A valine on an edge strand of the target meets the starting binder in two ways: its backbone pairs with a binder strand, and its side chain lies against a binder helix. The target is a DUF1257 domain-containing protein from Alienimonas, possibly a single domain of it, and the binder is a 66-residue minibinder. All structures and binding effects here are computed predictions, not experimental results.

Target sequence: MSHIVTVAAKATDPAALAAACDRLKLPPPQTDTVTYFDRSVQTGLTIRPPGFVYPIVCDVETGDLYHDTYEGRWGDECFVGRLLQAYAVEKTKLQARARGHRCMETALADGSVRLTVTAGAAGFGDAPQYLTTGEAA

Starting binder: GSLTFRLKPTKDGMKMYLEDKDFKEYTKKEAEQKKKELEEKYPDDEDYKFLIEVFEIIIDNILPDN

Computed backbone of the complex, before any changes:
Amino acid sequence: MSHIVTVAAKATDPAALAAACDRLKLPPPQTDTVTYFDRSVQTGLTIRPPGFVYPIVCDVETGDLYHDTYEGRWGDECFVGRLLQAYAVEKTKLQARARGHRCMETALADGSVRLTVTAGAAGFGDAPQYLTTGEAA
Amino acid sequence: GSLTFRLKPTKDGMKMYLEDKDFKEYTKKEAEQKKKELEEKYPDDEDYKFLIEVFEIIIDNILPDN
């Protein structure tokens, strides 16, 4: 009987996944092969949250996440949602930076993130404060 | 040009709320419909292209199926 859960997350961006891990205070994911309890084998970017008996594996070609927390007995079954939130936030920030858009985030007390995206040219507030070489003479 | 999402993690994904509806929770189906409306209304608008990409990140990668 398998306890493996497959989440069709389409998490195909390794840079965003690494940034998500950093946000969650985890080391960057590394490619590895994991044998789960049911003897199935998954290869991909692996994430090893504290308290997990089996790591999370991300197949970067499909973006599927595999995990086996056995209804919470082998890890926090709510961690995957936090990982996917972190991925979405970090992927958005990477794309905004790459395209010159702005992305501002605010963490909320209930674990939510408020994410404000502003399309268009960045640079509001980027003007230099002082360009003069001296004070009034 | 701006839109505010509120992203709340769940067990296998997250919930999405938009400021334009007093942070109304969007189902995956509603979010897909909103994305489609923006694609159809603004097909060549570079600002809306980015916004559509953000919807894709949220919908296609992290919202759970019903």
């Amino acid at each position: 009987m398998s306890h493996i859960v497959t989440v069709a997350a389409k998490a195909t961006d390794p840079a965003a996944l690494a940034a998500a891990c950093d946000r969650l205070k985890l080391p960057p994911p590394q490619t590895d092969t994991v044998t789960y309890f049911d003897r199935s084998v998954q290869t991909g970017l692996t994430i090893r949250p504290p308290g997990f008996v089996y790591p999370i594996v991300c197949d970067v070609e499909t973006g599927d996440l595999y995990h086996d927390t056995y209804e919470g007995r082998w890890g926090d079954e709510c961690f995957v949602g936090r990982l996917l939130q972190a991925y979405a936030v970090e992927k958005t920030k990477l794309q905004a930076r790459a395209r010159g858009h702005r992305c501002m985030e605010t963490a909320l007390a209930d674990g939510s993130v408020r994410l404000t995206v502003t399309a268009g040219a960045a640079g509001f507030g980027d003007a230099p404060q002082y360009l003069t070489t001296g004070e009034a003479a | 040009g701006s839109l505010t999402f509120r992203l709340k993690p769940t067990k296998d994904g997250m919930k999405m709320y938009l400021e334009d509806k007093d942070f109304k929770e969007y189902t995956k189906k509603e979010a897909e419909q909103k994305k489609k409306e923006l694609e159809e209304k603004y097909p060549d608008d570079e600002d809306y292209k980015f916004l559509i990409e953000v919807f894709e990140i949220i919908i296609d990668n992290i919202l759970p199926d019903n």

The binder's first strand runs along target residues Val113 to Ala119, including that valine, Val117. Substitutions are always in the binder, and each set is made on the best design so far, initially the starting one.

## Design 1: positions 9, 11 and 53

With leucine in place of Pro9, proline in place of Lys11 and aspartate in place of Glu53, predicted binding is greatly reduced. Position 9 keeps target Gln85 but leaves Gly81 and Arg82. The salt bridges to target Glu77 and Arg99 disappear, as does the backbone hydrogen bond from position 11 to target Gly81, and the binder shifts. Any of these losses could contribute.

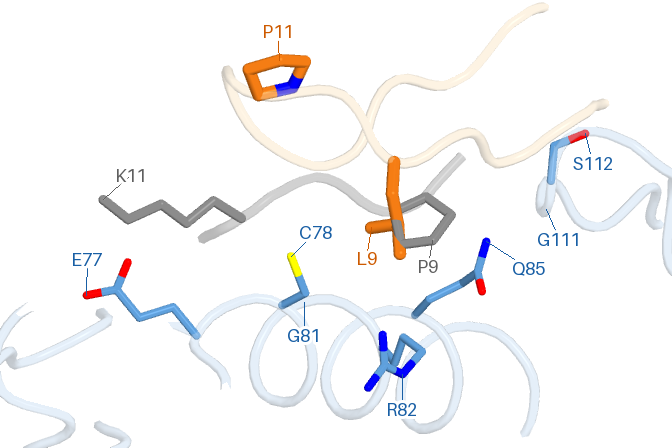
Leucine in place of Pro9 and proline in place of Lys11, old side chains gray and new orange, with target Glu77, Gly81, Arg82 and Gln85 in blue. In every panel, a dashed line is a polar contact in that particular model; a bond that most other predictions lack is treated as absent in the text.

## Design 2: positions 4, 7 and 10

Serine in place of Thr4, isoleucine in place of Leu7 and glutamate in place of Thr10 have a negative predicted effect. Serine still hydrogen-bonds to target Thr116 but, lacking threonine's methyl group, no longer nestles against it or Arg114. Isoleucine adds contact with target Gln85 and Ala88, yet the binder moves and its Lys11 loses the backbone bond to target Gly81.

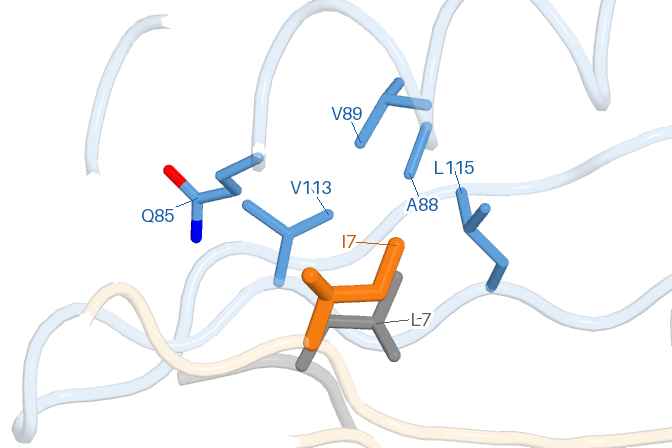
Isoleucine in place of Leu7, beside target Gln85, Ala88 and Val113.

## Design 3: positions 12, 46 and 53

Phenylalanine in place of both Asp12 and Glu46, with aspartate in place of Glu53, sharply reduces predicted binding. The rings find new partners, target Val5, Val7, His67 and Val80 for position 12 and target Gly123 for position 46. The shorter acid at position 53 again fails to form the salt bridge with target Arg99, and binder Val54 leaves target Thr92. These losses may outweigh the gains.

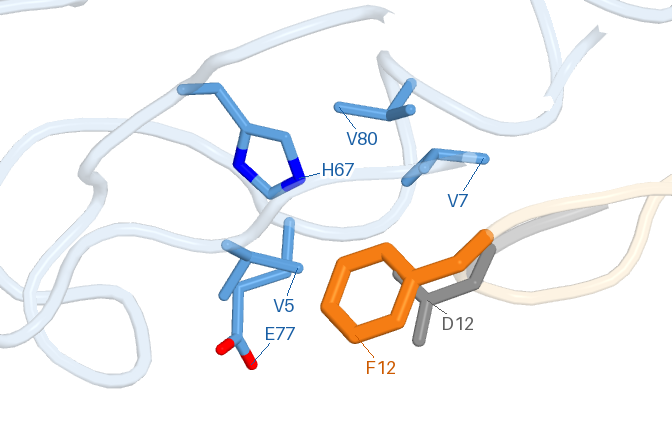
Phenylalanine in place of Asp12, with target Val5, Val7, His67 and Val80.

## Design 4: positions 6, 7 and 61

This design has glutamate in place of Arg6, tryptophan in place of Leu7 and aspartate in place of Asn61, and predicted binding is reduced. The charge reversal trades a salt bridge with target Asp110 for one with Arg114, while the tryptophan reaches target Ala88, Val89, Thr92 and Leu115. Position 61 moves from target Ala9 to Lys91. Binder Pro9 and Met14 each lose contact, possibly displaced by the large ring.

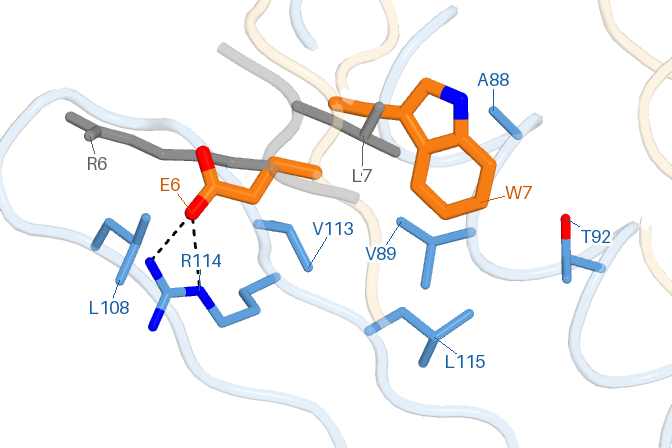
Tryptophan in place of Leu7 and glutamate in place of Arg6, with target Ala88, Val89, Arg114 and Leu115.

## Design 5: positions 5, 53 and 57

For leucine in place of Phe5, tyrosine in place of Glu53 and valine in place of Ile57, the predicted effect is strongly negative. Leucine preserves the strand pairing but loses target Val117, and valine falls short of target Ala88 and Lys91. The uncharged tyrosine only grazes target Arg99. Thinner hydrophobic packing and the missing salt bridge are both plausible causes.

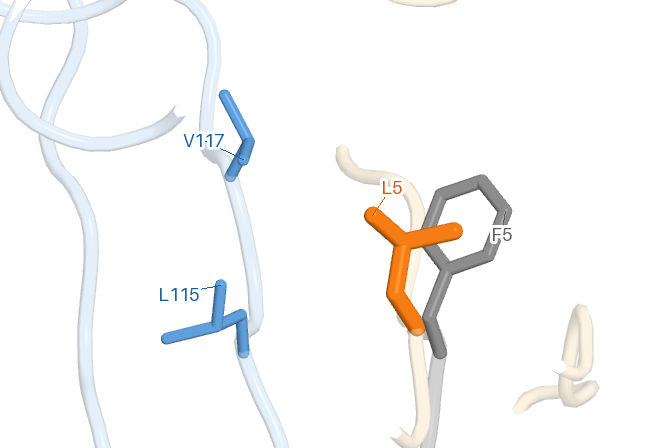
Leucine in place of Phe5, next to target Leu115 and Val117.

## Design 6: positions 1, 23 and 60

Proline in place of Gly1, tyrosine in place of Phe23 and glutamate in place of Asp60 leave predicted binding essentially unchanged. Proline keeps the backbone bond to target Ala119 and rests against it, tyrosine gives up target Arg114, and either acid touches target Lys10. The starting binder remains the best design so far.

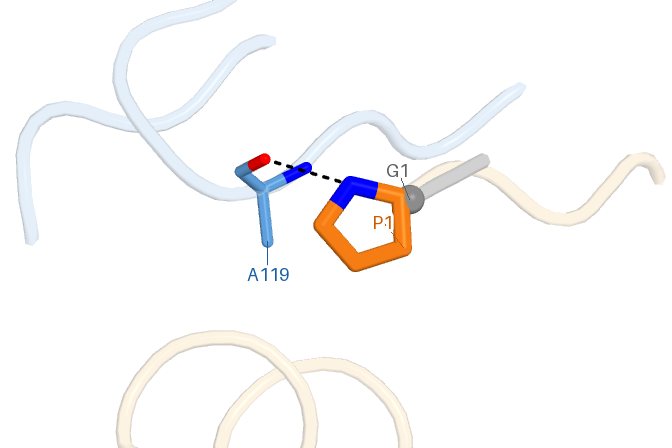
Proline in place of Gly1, beside target Ala119.

## Design 7: positions 3, 5 and 50

With lysine in place of Leu3, tyrosine in place of Phe5 and valine in place of Phe50, predicted binding is greatly reduced. Binder Phe50 spans target Gln95, Ala96, His101 and Val117, whereas valine reaches only His101, probably leaving this patch underfilled. Both substituted strand positions keep their backbone bonds, but the tyrosine loses target Val117 and the binder shifts.

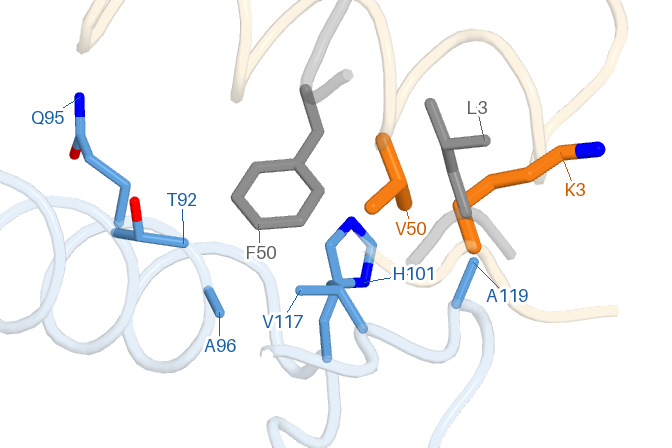
Valine in place of Phe50 and lysine in place of Leu3, with target Gln95, Ala96, His101 and Val117.

## Design 8: positions 57, 60 and 62

Phenylalanine in place of both Ile57 and Ile62, together with glutamate in place of Asp60, has a strongly negative predicted effect. Position 57 keeps target Ala88 and exchanges Lys91 for Ala9, Lys10 and Tyr87. Position 62 gains target Leu84, and position 60 stays by target Lys10. These contacts, mostly gains, do not explain the result.

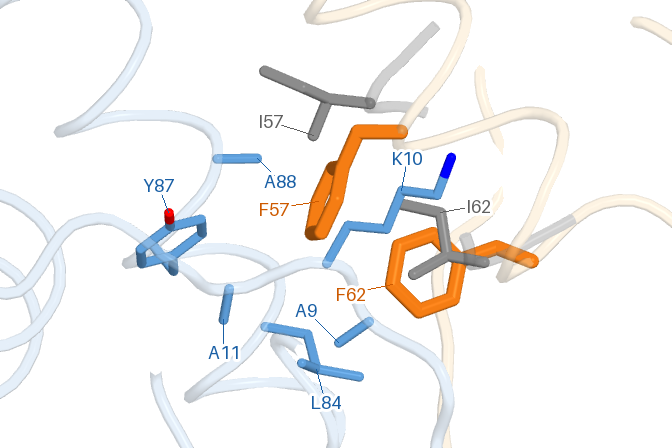
Phenylalanine in place of Ile57 and Ile62 near target Ala9, Leu84 and Tyr87, with the old binder overlaid on the new pose.

## Design 9: positions 3, 4 and 23

Isoleucine in place of Leu3 and tyrosine in place of both Thr4 and Phe23 reduce predicted binding sharply. Isoleucine picks up target Tyr130. The ring at position 4 still lies against target Arg114 and Thr116 but lacks threonine's hydrogen bond, and position 23 now only brushes that arginine. Binder Lys11 also loses its backbone bond to target Gly81, so lost hydrogen bonds may contribute.

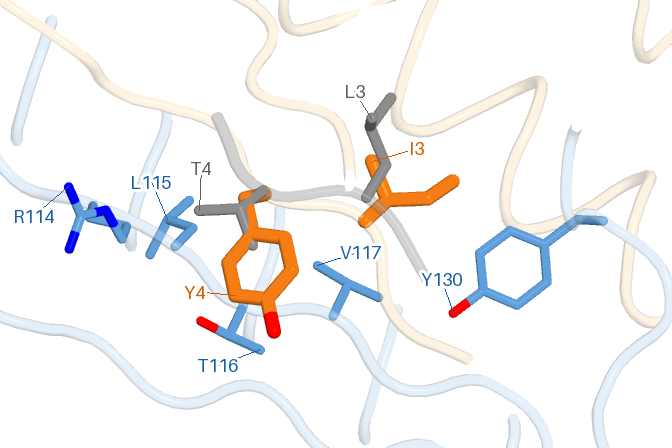
Isoleucine in place of Leu3 and tyrosine in place of Thr4, with target Arg114, Thr116, Val117 and Tyr130.

## Design 10: positions 4, 10 and 60

The predicted effect of serine in place of Thr4, with glutamate in place of both Thr10 and Asp60, is negative. Serine again keeps the hydrogen bond to target Thr116 while losing threonine's packing. Binder Lys11 loses its bond to target Gly81, and binder Ile57 leaves target Ala88. Design 2 shares the substitutions at positions 4 and 10, which casts suspicion on that pair without separating them.

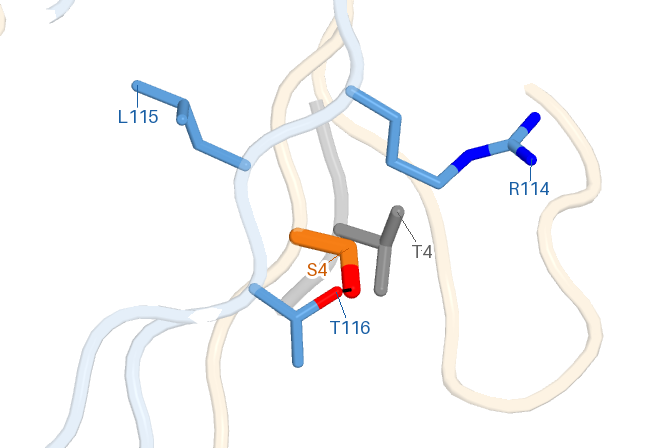
Serine in place of Thr4, across from target Arg114 and Thr116.

## Design 11: positions 12, 61 and 63

With glycine in place of Asp12, methionine in place of Asn61 and glutamate in place of Leu63, predicted binding is improved. Where asparagine touches only target Ala9, methionine also reaches Ala11, Leu84 and Tyr87. A flexible, nonpolar side chain suits this largely hydrophobic patch and is a likely contributor, though it is not tested alone. Glycine merely skims target Val7, position 63 has no lasting target contact before or after, and binder Lys11 loses its backbone bond to target Gly81. All three substitutions are carried forward.

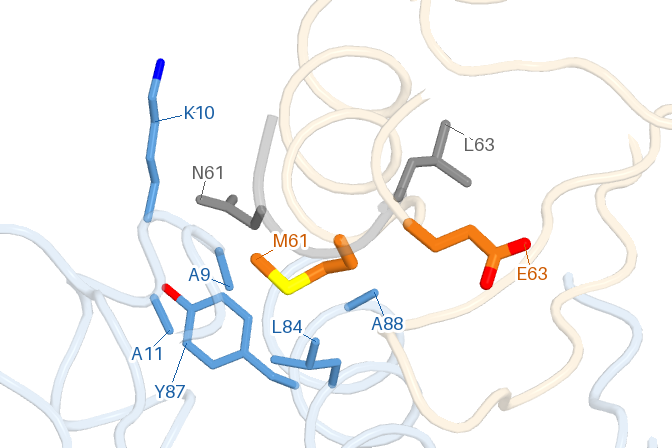
Methionine in place of Asn61 and glutamate in place of Leu63, with target Ala9, Ala11, Leu84 and Tyr87.

## Design 12: positions 7, 12 and 50

Methionine in place of Leu7, glutamine in place of Gly12 and asparagine in place of Phe50 have a strongly negative predicted effect. Methionine gains target Ala88, Val89 and Leu115, and glutamine meets target Val5. Asparagine keeps target Arg99 and makes a backbone hydrogen bond with His101, but abandons Gln95, Ala96, Val117 and Ala119 as the binder shifts. A small polar group probably cannot replace the ring's hydrophobic surface.

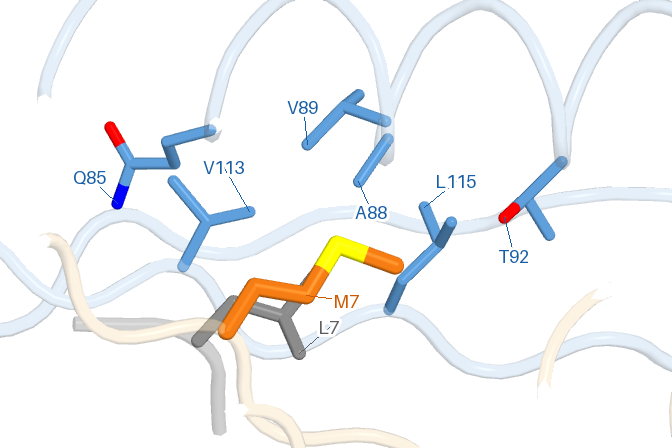
Methionine in place of Leu7, among target Gln85, Ala88, Val89 and Leu115.

## Design 13: positions 3, 7 and 14

Given valine in place of Leu3, histidine in place of Leu7 and tryptophan in place of Met14, predicted binding is greatly reduced. The strand pairing holds, histidine hydrogen-bonds to target Thr92, and position 14 exchanges target Gln85 for Leu84. The binder moves, however, and its Pro9 comes away from target Gly81 and Arg82. Both new rings touch target Ala88 and may crowd that helix.

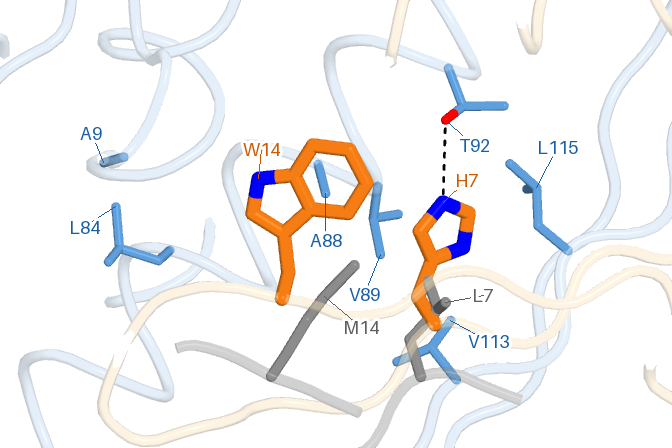
Histidine in place of Leu7 and tryptophan in place of Met14, with target Leu84, Ala88 and Thr92.

## Design 14: positions 9, 47 and 50

Aspartate in place of Pro9, leucine in place of Asp47 and tyrosine in place of Phe50 leave predicted binding much reduced. Position 9 loses target Gly111, and leucine cannot reproduce Asp47's hydrogen bond to the backbone of target Gly120. Tyrosine loses target Gln95 and Ala119, while binder Leu51 and Val54 both leave target Val117, suggesting a less snugly seated helix.

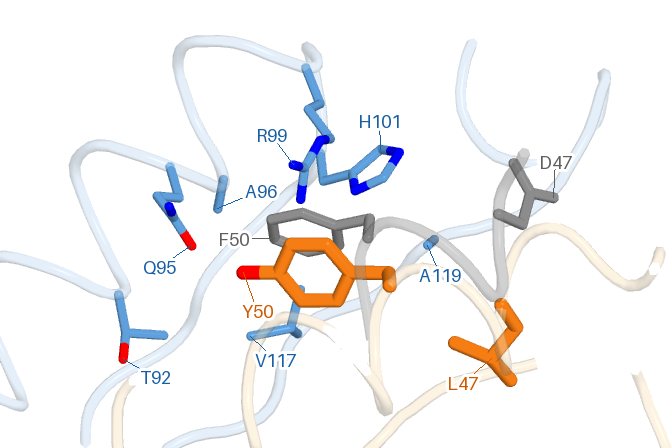
Tyrosine in place of Phe50 and leucine in place of Asp47, with target Arg99, His101, Val117 and Ala119.

## Design 15: positions 5, 7 and 50

For tryptophan in place of Phe5, lysine in place of Leu7 and tyrosine in place of Phe50, the predicted effect is strongly negative. The binder cannot be placed reliably, so its new contacts are unknown. Both original phenylalanines touch target Val117, and enlarging them while adding a charge nearby might disrupt the hydrophobic center of the interface.

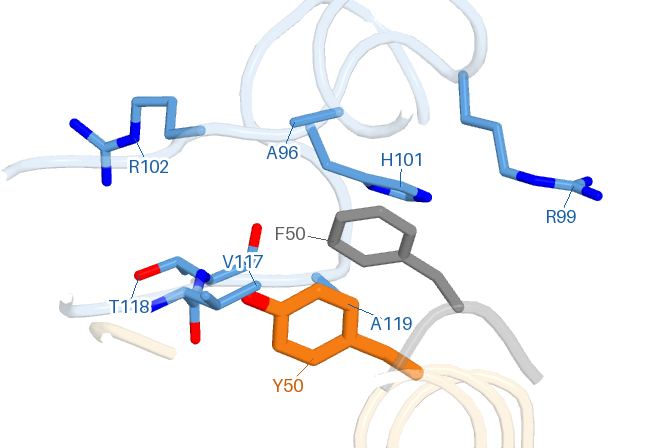
Tyrosine in place of Phe50, overlaid on the earlier design's pose near target Ala96, Arg99, His101 and Val117.

## Design 16: positions 1, 21 and 56

Serine in place of Gly1, proline in place of Lys21 and glutamine in place of Glu56 improve predicted binding. Serine makes the same backbone bond to target Ala119 as glycine, and the other two positions have no persistent target contact in either form. Binder Glu53 loses a hydrogen bond to target Gln95. The contacts offer no explanation for the gain. This becomes the best design so far, with all three substitutions retained.

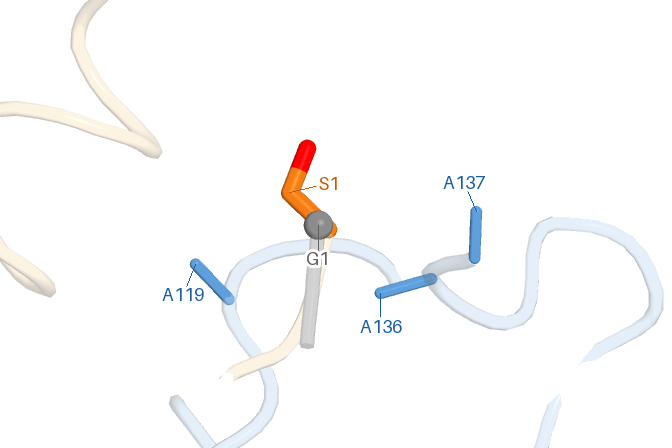
Serine in place of Gly1, with target Ala119, Ala136 and Ala137.

## Design 17: positions 6, 23 and 50

With leucine in place of Arg6, tyrosine in place of Phe23 and isoleucine in place of Phe50, predicted binding is reduced. Leucine keeps target Leu108 and Ser112 and adds Arg114, with which position 23 now has only faint contact. Isoleucine touches the same target residues as the ring it replaces, so the contacts give no clear cause.

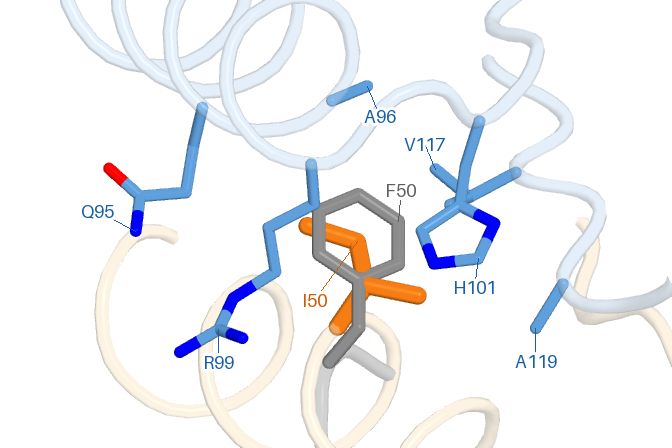
Isoleucine in place of Phe50, with target Gln95, Ala96, Arg99, His101, Val117 and Ala119.

## What the predictions favor

Design 16 is the best overall, with a confidently modelled interface and greatly improved predicted binding relative to the start. It carries Gly12, Met61 and Glu63 from design 11, plus its own Ser1, Pro21 and Gln56.

Final binder: SSLTFRLKPTKGGMKMYLEDPDFKEYTKKEAEQKKKELEEKYPDDEDYKFLIEVFQIIIDMIEPDN

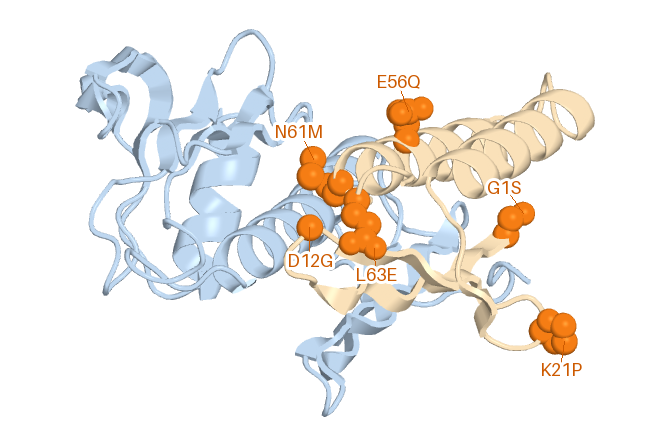
The final complex, with the target pale blue, the binder pale orange and side chains that differ from the start as orange spheres.

Because substitutions come in groups, preferences at single positions are inferences. The predictions favor a binder strand whose positions 1, 3, 5 and 7 pair with target Ala119, Val117, Leu115 and Val113. Along it they favor threonine at 4, for packing and a hydrogen bond to target Thr116, phenylalanine at 5 and leucine at 7. Just beyond, proline at 9 fits against target Gly81, Arg82 and Gln85, and lysine at 11 pairs with target Glu77.

On the binder's second helix, they favor phenylalanine at 50 between target Ala96, His101 and Val117, aliphatic side chains at 51, 54 and 57, and glutamate at 53 to bridge to target Arg99. Position 61 appears best served by a flexible nonpolar side chain such as methionine, reaching target Ala11, Leu84 and Tyr87.

The changes to avoid are those that recur with reduced predicted binding: replacing binder Thr4, Phe5, Leu7, Pro9 or Phe50, breaking the salt bridge to target Arg99, and adding bulky rings that gain new contacts while existing ones are lost.